Researcher: The target is a DUF2922 domain-containing protein from Enterococcaceae: MKKLNLNFLNEENKKTTLVPKVASQELTKDEVKDAMMAISALGIFEANGKQLYVTPKSAHYSETIITELF

The starting nanobody, with both chains numbered sequentially, is: DVQLVESGGGSVQAGGSLRLSCAASGKTSNVILMGWFRQAPGKEREGVAAGEVGGDSTYYADSVKGRFTVSLDNAENTVYLQMNSLKPEDTALYYCAALDLSKSDSINPYGPFYWGQGTQVTVSS

This is the structural model for those sequences.
């Protein structure tokens, strides 16, 4: 299954990524953008005194394919 | 569509406790966060606490850290807010909210959320 990666900048302008535990495999660009803007608007996502999901930057699906050689 | 039903609001004196609950039903497969917002008279709606659906991560506004605890029962699609050490400034209409990845509205930053009708919490001094 593909994982949805939501890439943000934190309050220090460094990359942080949110990977939801549940996600549709067929979300559109506009759906993902709207969700990321909503997450940023909450202002409650903090770790170690730093806001995590401040600026939406990009999003992508990823998956790991394991091809066994032996 | 997601339907949210809140309960647990009421009136208490400062220092008291209340527990809010909110049951979600409908098509919840793209709901990634559930949590609580509040709106006091004359103020903007603000996020209070949220939990990751299917995960263990919880998040809180600075004003409630150490006093409020959000928890999710994934089997029952229910989010709770345990509110301890309540202060008069916690007085507000509390809304259950669910962030749905497939609910799009680019005009409103809260457009991807489903909302309950709200439950009133009143804390007297």

Modeller: All structures and binding effects here are computed predictions, not experimental measurements.

Researcher: The first design is I32W, in the binder's CDR1, where isoleucine rests against the target's P20 and V22. What happens?

Modeller: Predicted binding is essentially unchanged. Tryptophan keeps P20, leaves V22 and reaches the target's L18, I39 and F45. Elsewhere, the binder's E52 and L101 gain contacts, though L101 loses the target's L27. The gains and losses may cancel. The starting sequence remains the template, the best design so far, on which each swap is made.

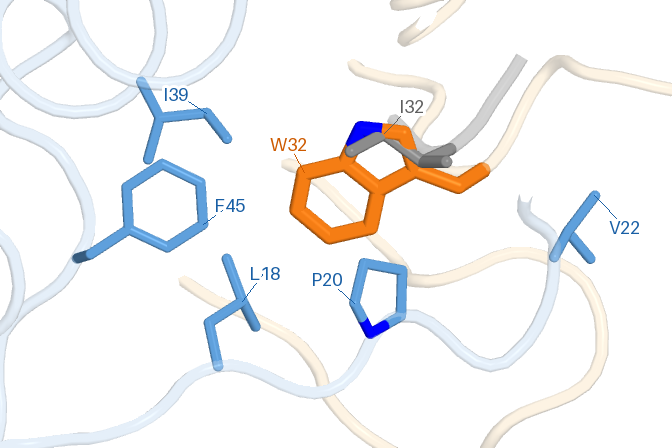
I32W with the target's L18, P20, V22, I39 and F45, showing the old side chain in gray, the new one in orange and target residues in blue. These views use one predicted model apiece and draw its polar contacts as dashes; the description keeps to bonds found in a majority of the models.

Researcher: What about Y110D in CDR3? That tyrosine only grazes the target's A41.

Modeller: The swap is predicted to be harmless, but no improvement. Aspartate makes no lasting contact, and the binder's I32 and L101 lose touch with the target's V22 and A23. The tyrosine probably contributes little in this template, which stays as it is.

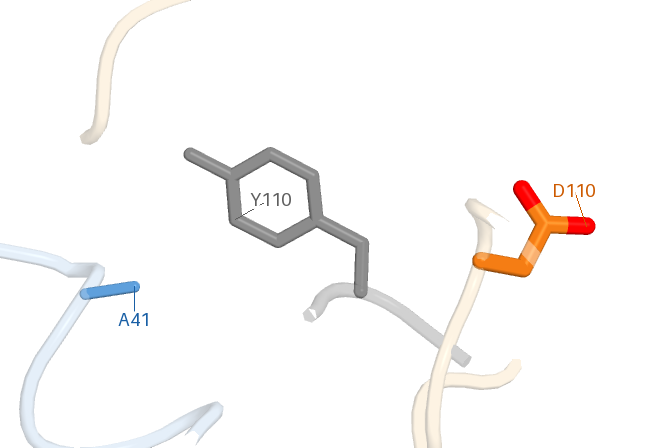
Y110D beside the target's A41.

Researcher: In CDR2, G55 hardly reaches the target's K21. How does G55R fare?

Modeller: It is predicted to strengthen binding, and becomes the template. Arginine forms a hydrogen bond to the backbone of the target's V19, which glycine has no side chain to reach. That bond plausibly outweighs two lost contacts, from the binder's I32 to V22 and from its E52 to K21.

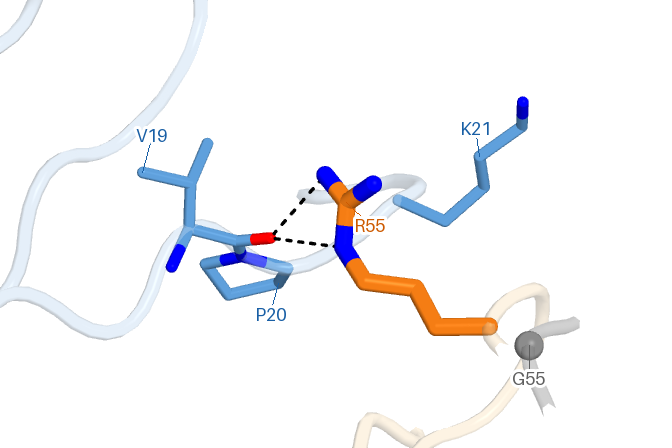
G55R with the target's V19, P20 and K21.

Researcher: L101 in CDR3 lies against the target's L4, A23 and L27. What does L101G do?

Modeller: It brings a large predicted loss, so leucine stays. The binder no longer has a reliable placement on the target. Glycine removes the side chain covering this hydrophobic patch and makes the loop more flexible, and either effect could contribute.

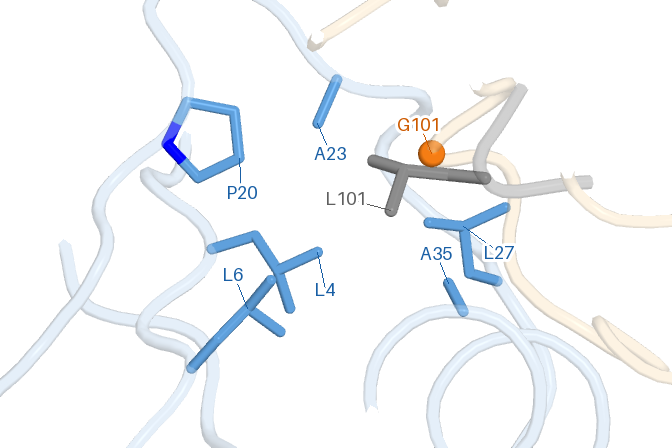
L101G, laid onto the template's pose, with the target's L4, L6, P20, A23, L27 and A35.

Researcher: And P109N, where the CDR3 proline brushes the target's A38 and A41?

Modeller: Predicted binding stays about level. Asparagine settles against A41, but that seems to add little, and the proline's rigidity appears dispensable. The swap is not carried forward.

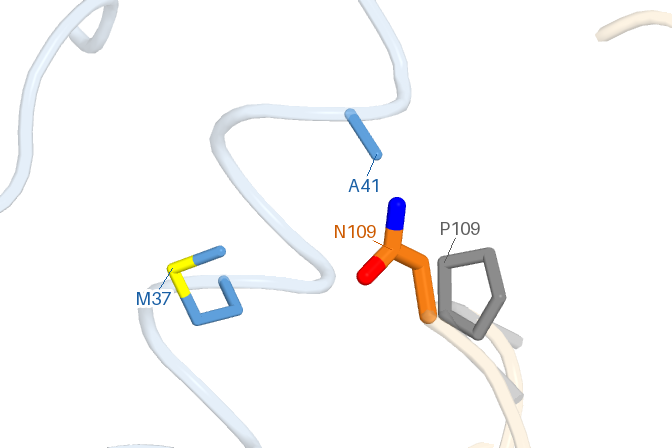
P109N near the target's M37 and A41.

Researcher: S104, also in CDR3, touches the target's E31 and hydrogen-bonds to its D34. What comes of S104I?

Modeller: Predicted binding is reduced, and serine is kept. The complex is too uncertain to assign new contacts. Isoleucine puts a branched hydrocarbon beside two acidic side chains, which probably prefer water or a polar partner.

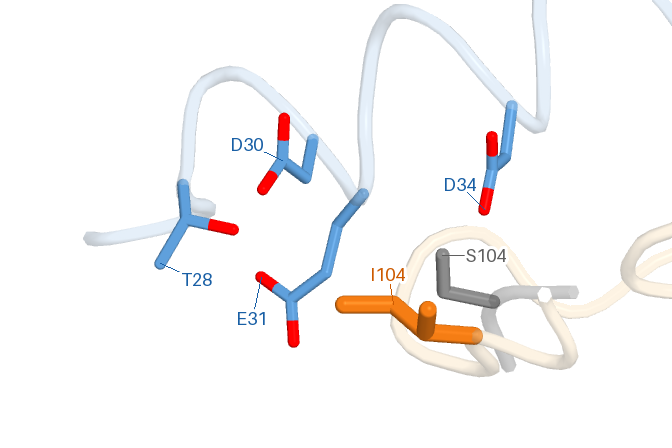
S104I with the target's T28, D30, E31 and D34.

Researcher: The binder's L99, near the start of CDR3, sits against the target's I39. How about L99M?

Modeller: That is predicted to be harmful, and no dependable binding arrangement emerges. Methionine is also hydrophobic, but longer and unbranched, so leucine's shape may matter against this helix. The template keeps L99.

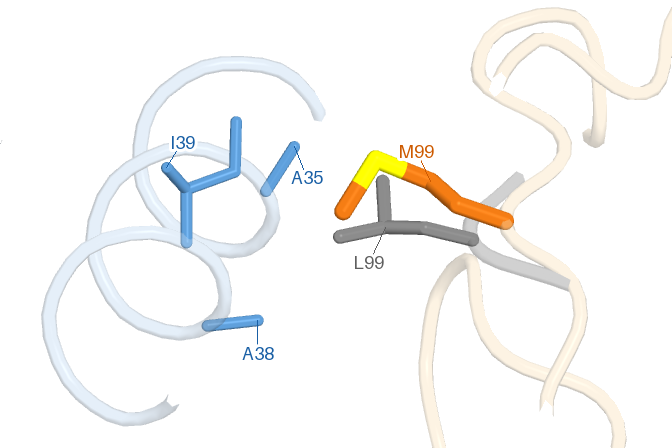
L99M with the target's A35, A38 and I39.

Researcher: Back in CDR1, I32 now contacts only the target's P20. What does I32Y give?

Modeller: A predicted loss, with the binder's position left uncertain, so isoleucine stays. Size alone is an unlikely cause, since the larger tryptophan is tolerated, although in the starting template. Tyrosine's hydroxyl may suit the nonpolar surroundings poorly, but the contacts do not settle this.

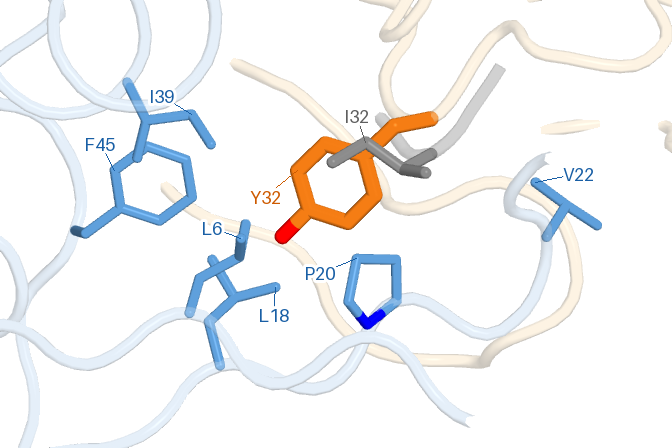
I32Y with the target's L6, L18, P20, V22, I39 and F45.

Researcher: Suppose the binder's L99, on the target's I39, takes the swap L99Y?

Modeller: Predicted binding is sharply reduced, and the swap is dropped. There is no trustworthy structure to read contacts from. A rigid ring with a polar tip may be hard to accommodate in the nonpolar space that leucine occupies.

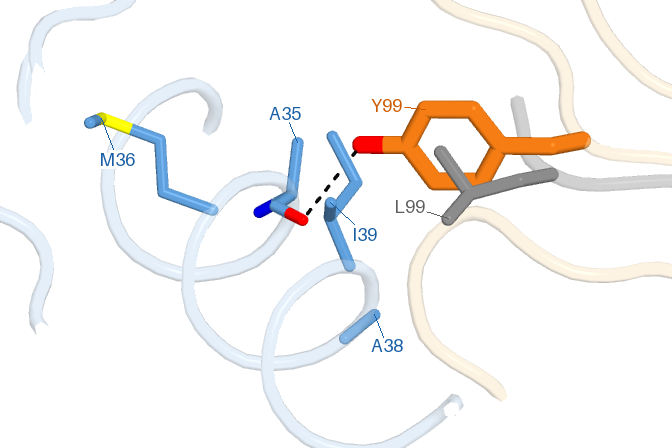
L99Y with the target's A35, M36, A38 and I39.

Researcher: And L99F, replacing the same leucine against I39?

Modeller: It is predicted to weaken binding, though less than tyrosine, and leucine remains. Phenylalanine touches the target's A35, A38 and I39, while the binder's P112 loses the target's D34 and A35. The ring seems to gain its contacts at a neighbour's expense.

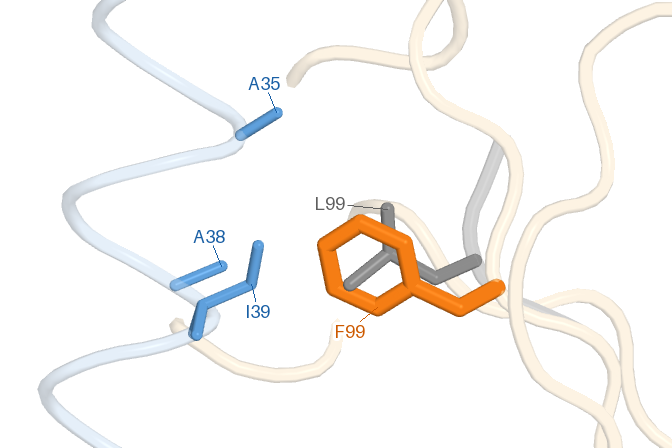
L99F with the target's A35, A38 and I39.

Researcher: What if the binder's S104, which contacts the target's E31 and hydrogen-bonds to D34, is changed by S104N?

Modeller: Predicted binding is about the same, so the template holds. Asparagine only skims the target's D30, E31 and D34, and the hydrogen bond disappears. Set beside isoleucine, this suggests that being polar matters more here than making that particular bond.

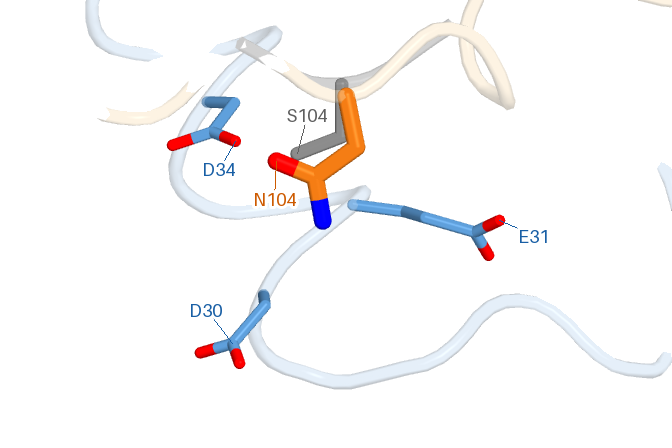
S104N with the target's D30, E31 and D34.

Researcher: Now S102L and S106E together, both in CDR3. S102 lightly touches the target's L27 and E31, and the backbone of S106 hydrogen-bonds to its D34. What is the result?

Modeller: The pair is predicted to be harmful, and neither swap is kept. The binder's placement becomes unreliable. Glutamate could be repelled by D34, or leucine could sit badly beside E31, but this design cannot separate the two effects.

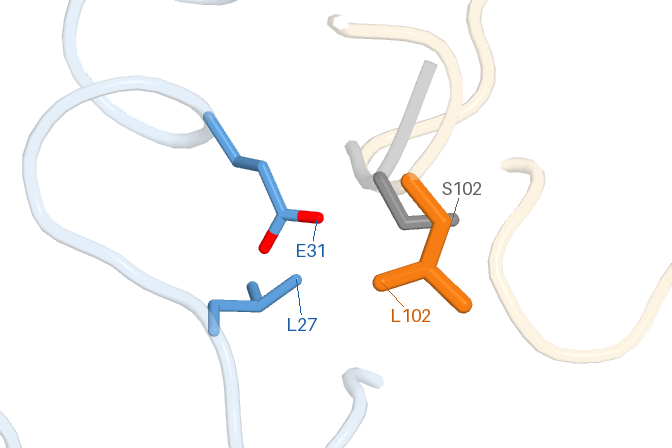
S102L, one of the paired swaps, with the target's L27 and E31.

Researcher: How does L99W compare with the binder's leucine resting on the target's I39?

Modeller: It gives a large predicted loss and no credible arrangement of the complex, so leucine stays. Methionine, phenylalanine, tyrosine and tryptophan all extend further than leucine, and all fare worse. That points to limited room against this helix.

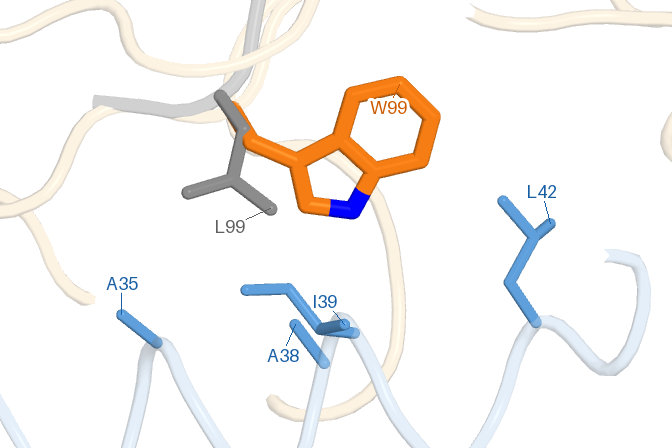
L99W with the target's A35, A38, I39 and L42.

Researcher: The binder's Y110 now makes glancing contact with the target's A41 and L42. What about Y110F?

Modeller: Predicted binding is effectively unchanged, and tyrosine is retained. Phenylalanine leans on A41 without the hydroxyl. As with aspartate, the position seems to carry little of the interface in this template.

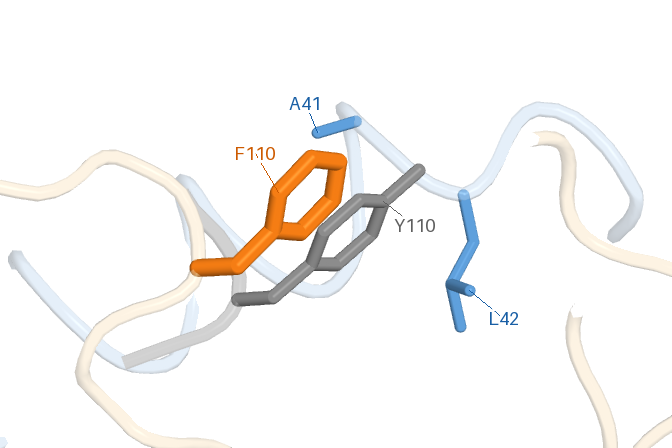
Y110F with the target's A41 and L42.

Researcher: What does S102K do on its own, where the binder's serine just brushes the target's L27 and E31?

Modeller: Predicted binding is improved, and this becomes the template. Lysine lies along L27 and E31 and forms a salt bridge with E31, while the binder's Y110 closes onto the target's A41. Lysine likely suits this mixed surface because its hydrocarbon stem can cover the leucine while its charged tip meets the glutamate.

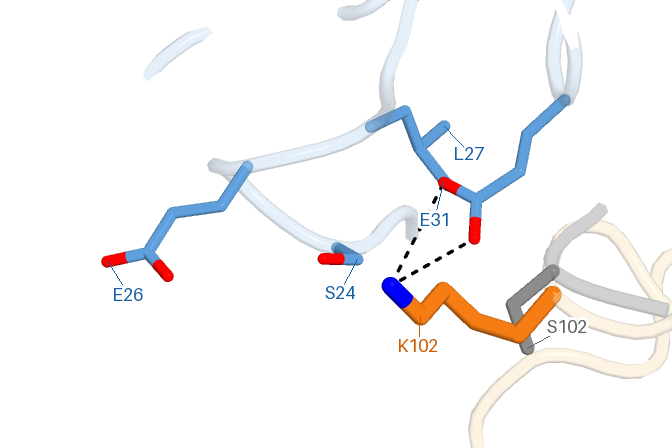
S102K with the target's S24, E26, L27 and E31.

Researcher: Next come L33F and I107R together. L33 in CDR1 contacts the target's I39 and F45, while I107 in CDR3 has no consistent contact. How do they fare?

Modeller: Together they give a predicted gain, and both enter the template. Phenylalanine keeps I39 and F45 and adds the target's L18. Arginine makes no stable contact, and the binder's Y110 slips off A41. Fuller coverage of the hydrophobic patch is a plausible reason, but neither swap appears alone, so the credit cannot be assigned.

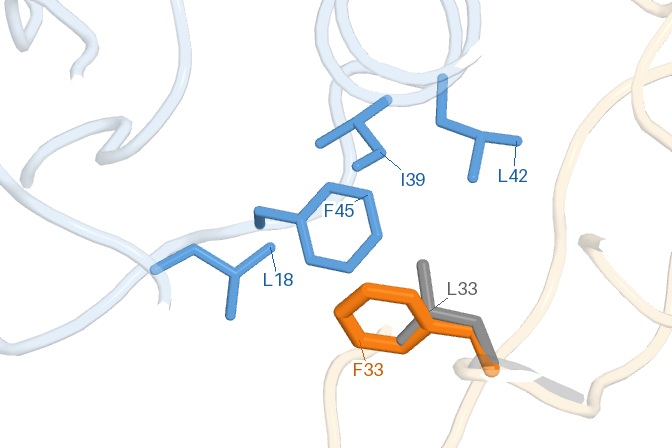
L33F, one of the paired swaps, with the target's L18, I39, L42 and F45.

Researcher: F113 in CDR3 sits on the target's A38 and L42. What happens with F113I?

Modeller: It is predicted to be helpful and is carried forward. Isoleucine keeps both contacts. The binder's Y110 now presses against the target's A41 and L42 and hydrogen-bonds to the backbone of A41, although its L101 loses the target's L4. The smaller side chain may let the loop settle closer to the helix.

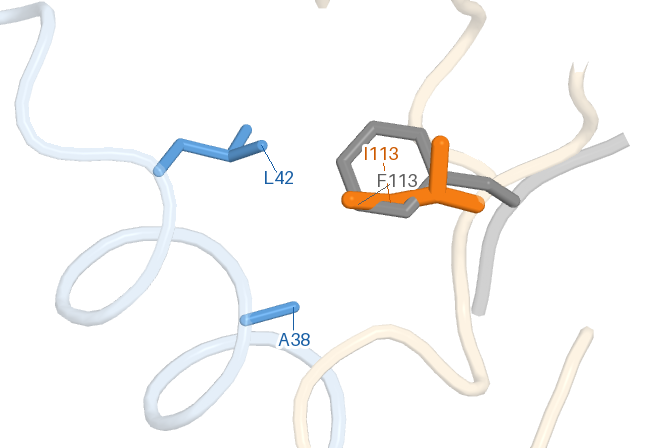
F113I with the target's A38 and L42.

Researcher: And L101F, where the binder's leucine now touches the target's A23 and L27?

Modeller: That is predicted to weaken binding greatly, so leucine stays. Phenylalanine reaches the target's L4, L6, P20, L27 and A35, but the binder's S104 loses its contact with E31 and its hydrogen bond to D34. Its R55 also moves away from the like-charged K21 of the target, evidently without compensating. The ring may shift the loop out of position. Since glycine also fares badly, this site seems to need a side chain of intermediate size.

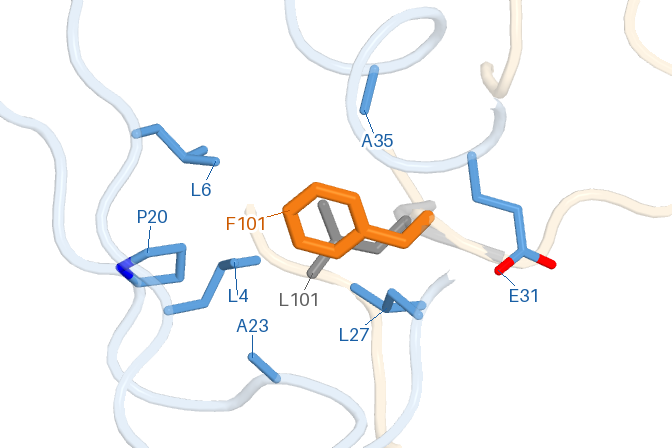
L101F with the target's L4, L6, P20, A23, L27, E31 and A35.

Researcher: Which design is best overall?

Modeller: The one carrying L33F, G55R, S102K, I107R and F113I. Its interface is modelled with confidence, and its predicted binding is much improved over the start. Its sequence is: DVQLVESGGGSVQAGGSLRLSCAASGKTSNVIFMGWFRQAPGKEREGVAAGEVGRDSTYYADSVKGRFTVSLDNAENTVYLQMNSLKPEDTALYYCAALDLKKSDSRNPYGPIYWGQGTQVTVSS

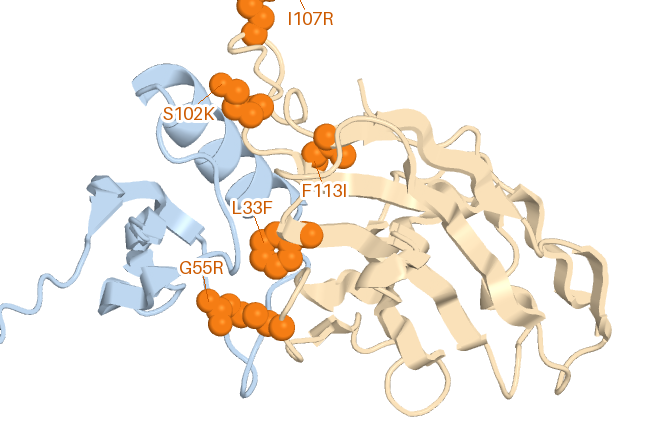
The final complex, with the target in pale blue, the binder in pale orange and side chains that differ from the start as orange spheres.

Researcher: What does this target want from a binder?

Modeller: The predictions favor well-fitted hydrophobic side chains with polar partners alongside. The binder's L99 covers the target's A38 and I39, and its L101 covers A23 and L27. Both positions prefer leucine to every alternative tried. Isoleucine at binder position 113 suits A38 and L42 better than phenylalanine. The binder's F33, adopted together with R107, covers L18, I39 and F45, while its F37 and Y59 meet L42, I44 and F45.

The target's acidic E31 and D34 favor lysine at binder position 102 and a small polar residue at 104, with the backbones of 105 and 106 also bonding to D34. Arginine at 55 reaches the backbone of the target's V19. Binder positions 109 and 110 look tolerant, though their swaps precede the closer fit of Y110.

The predictions argue against longer or aromatic side chains at 99, glycine or phenylalanine at 101, isoleucine at 104, tyrosine at 32, and S102L paired with S106E. A larger side chain that touches more of the target can still bring a predicted loss, apparently when it costs its neighbours their contacts.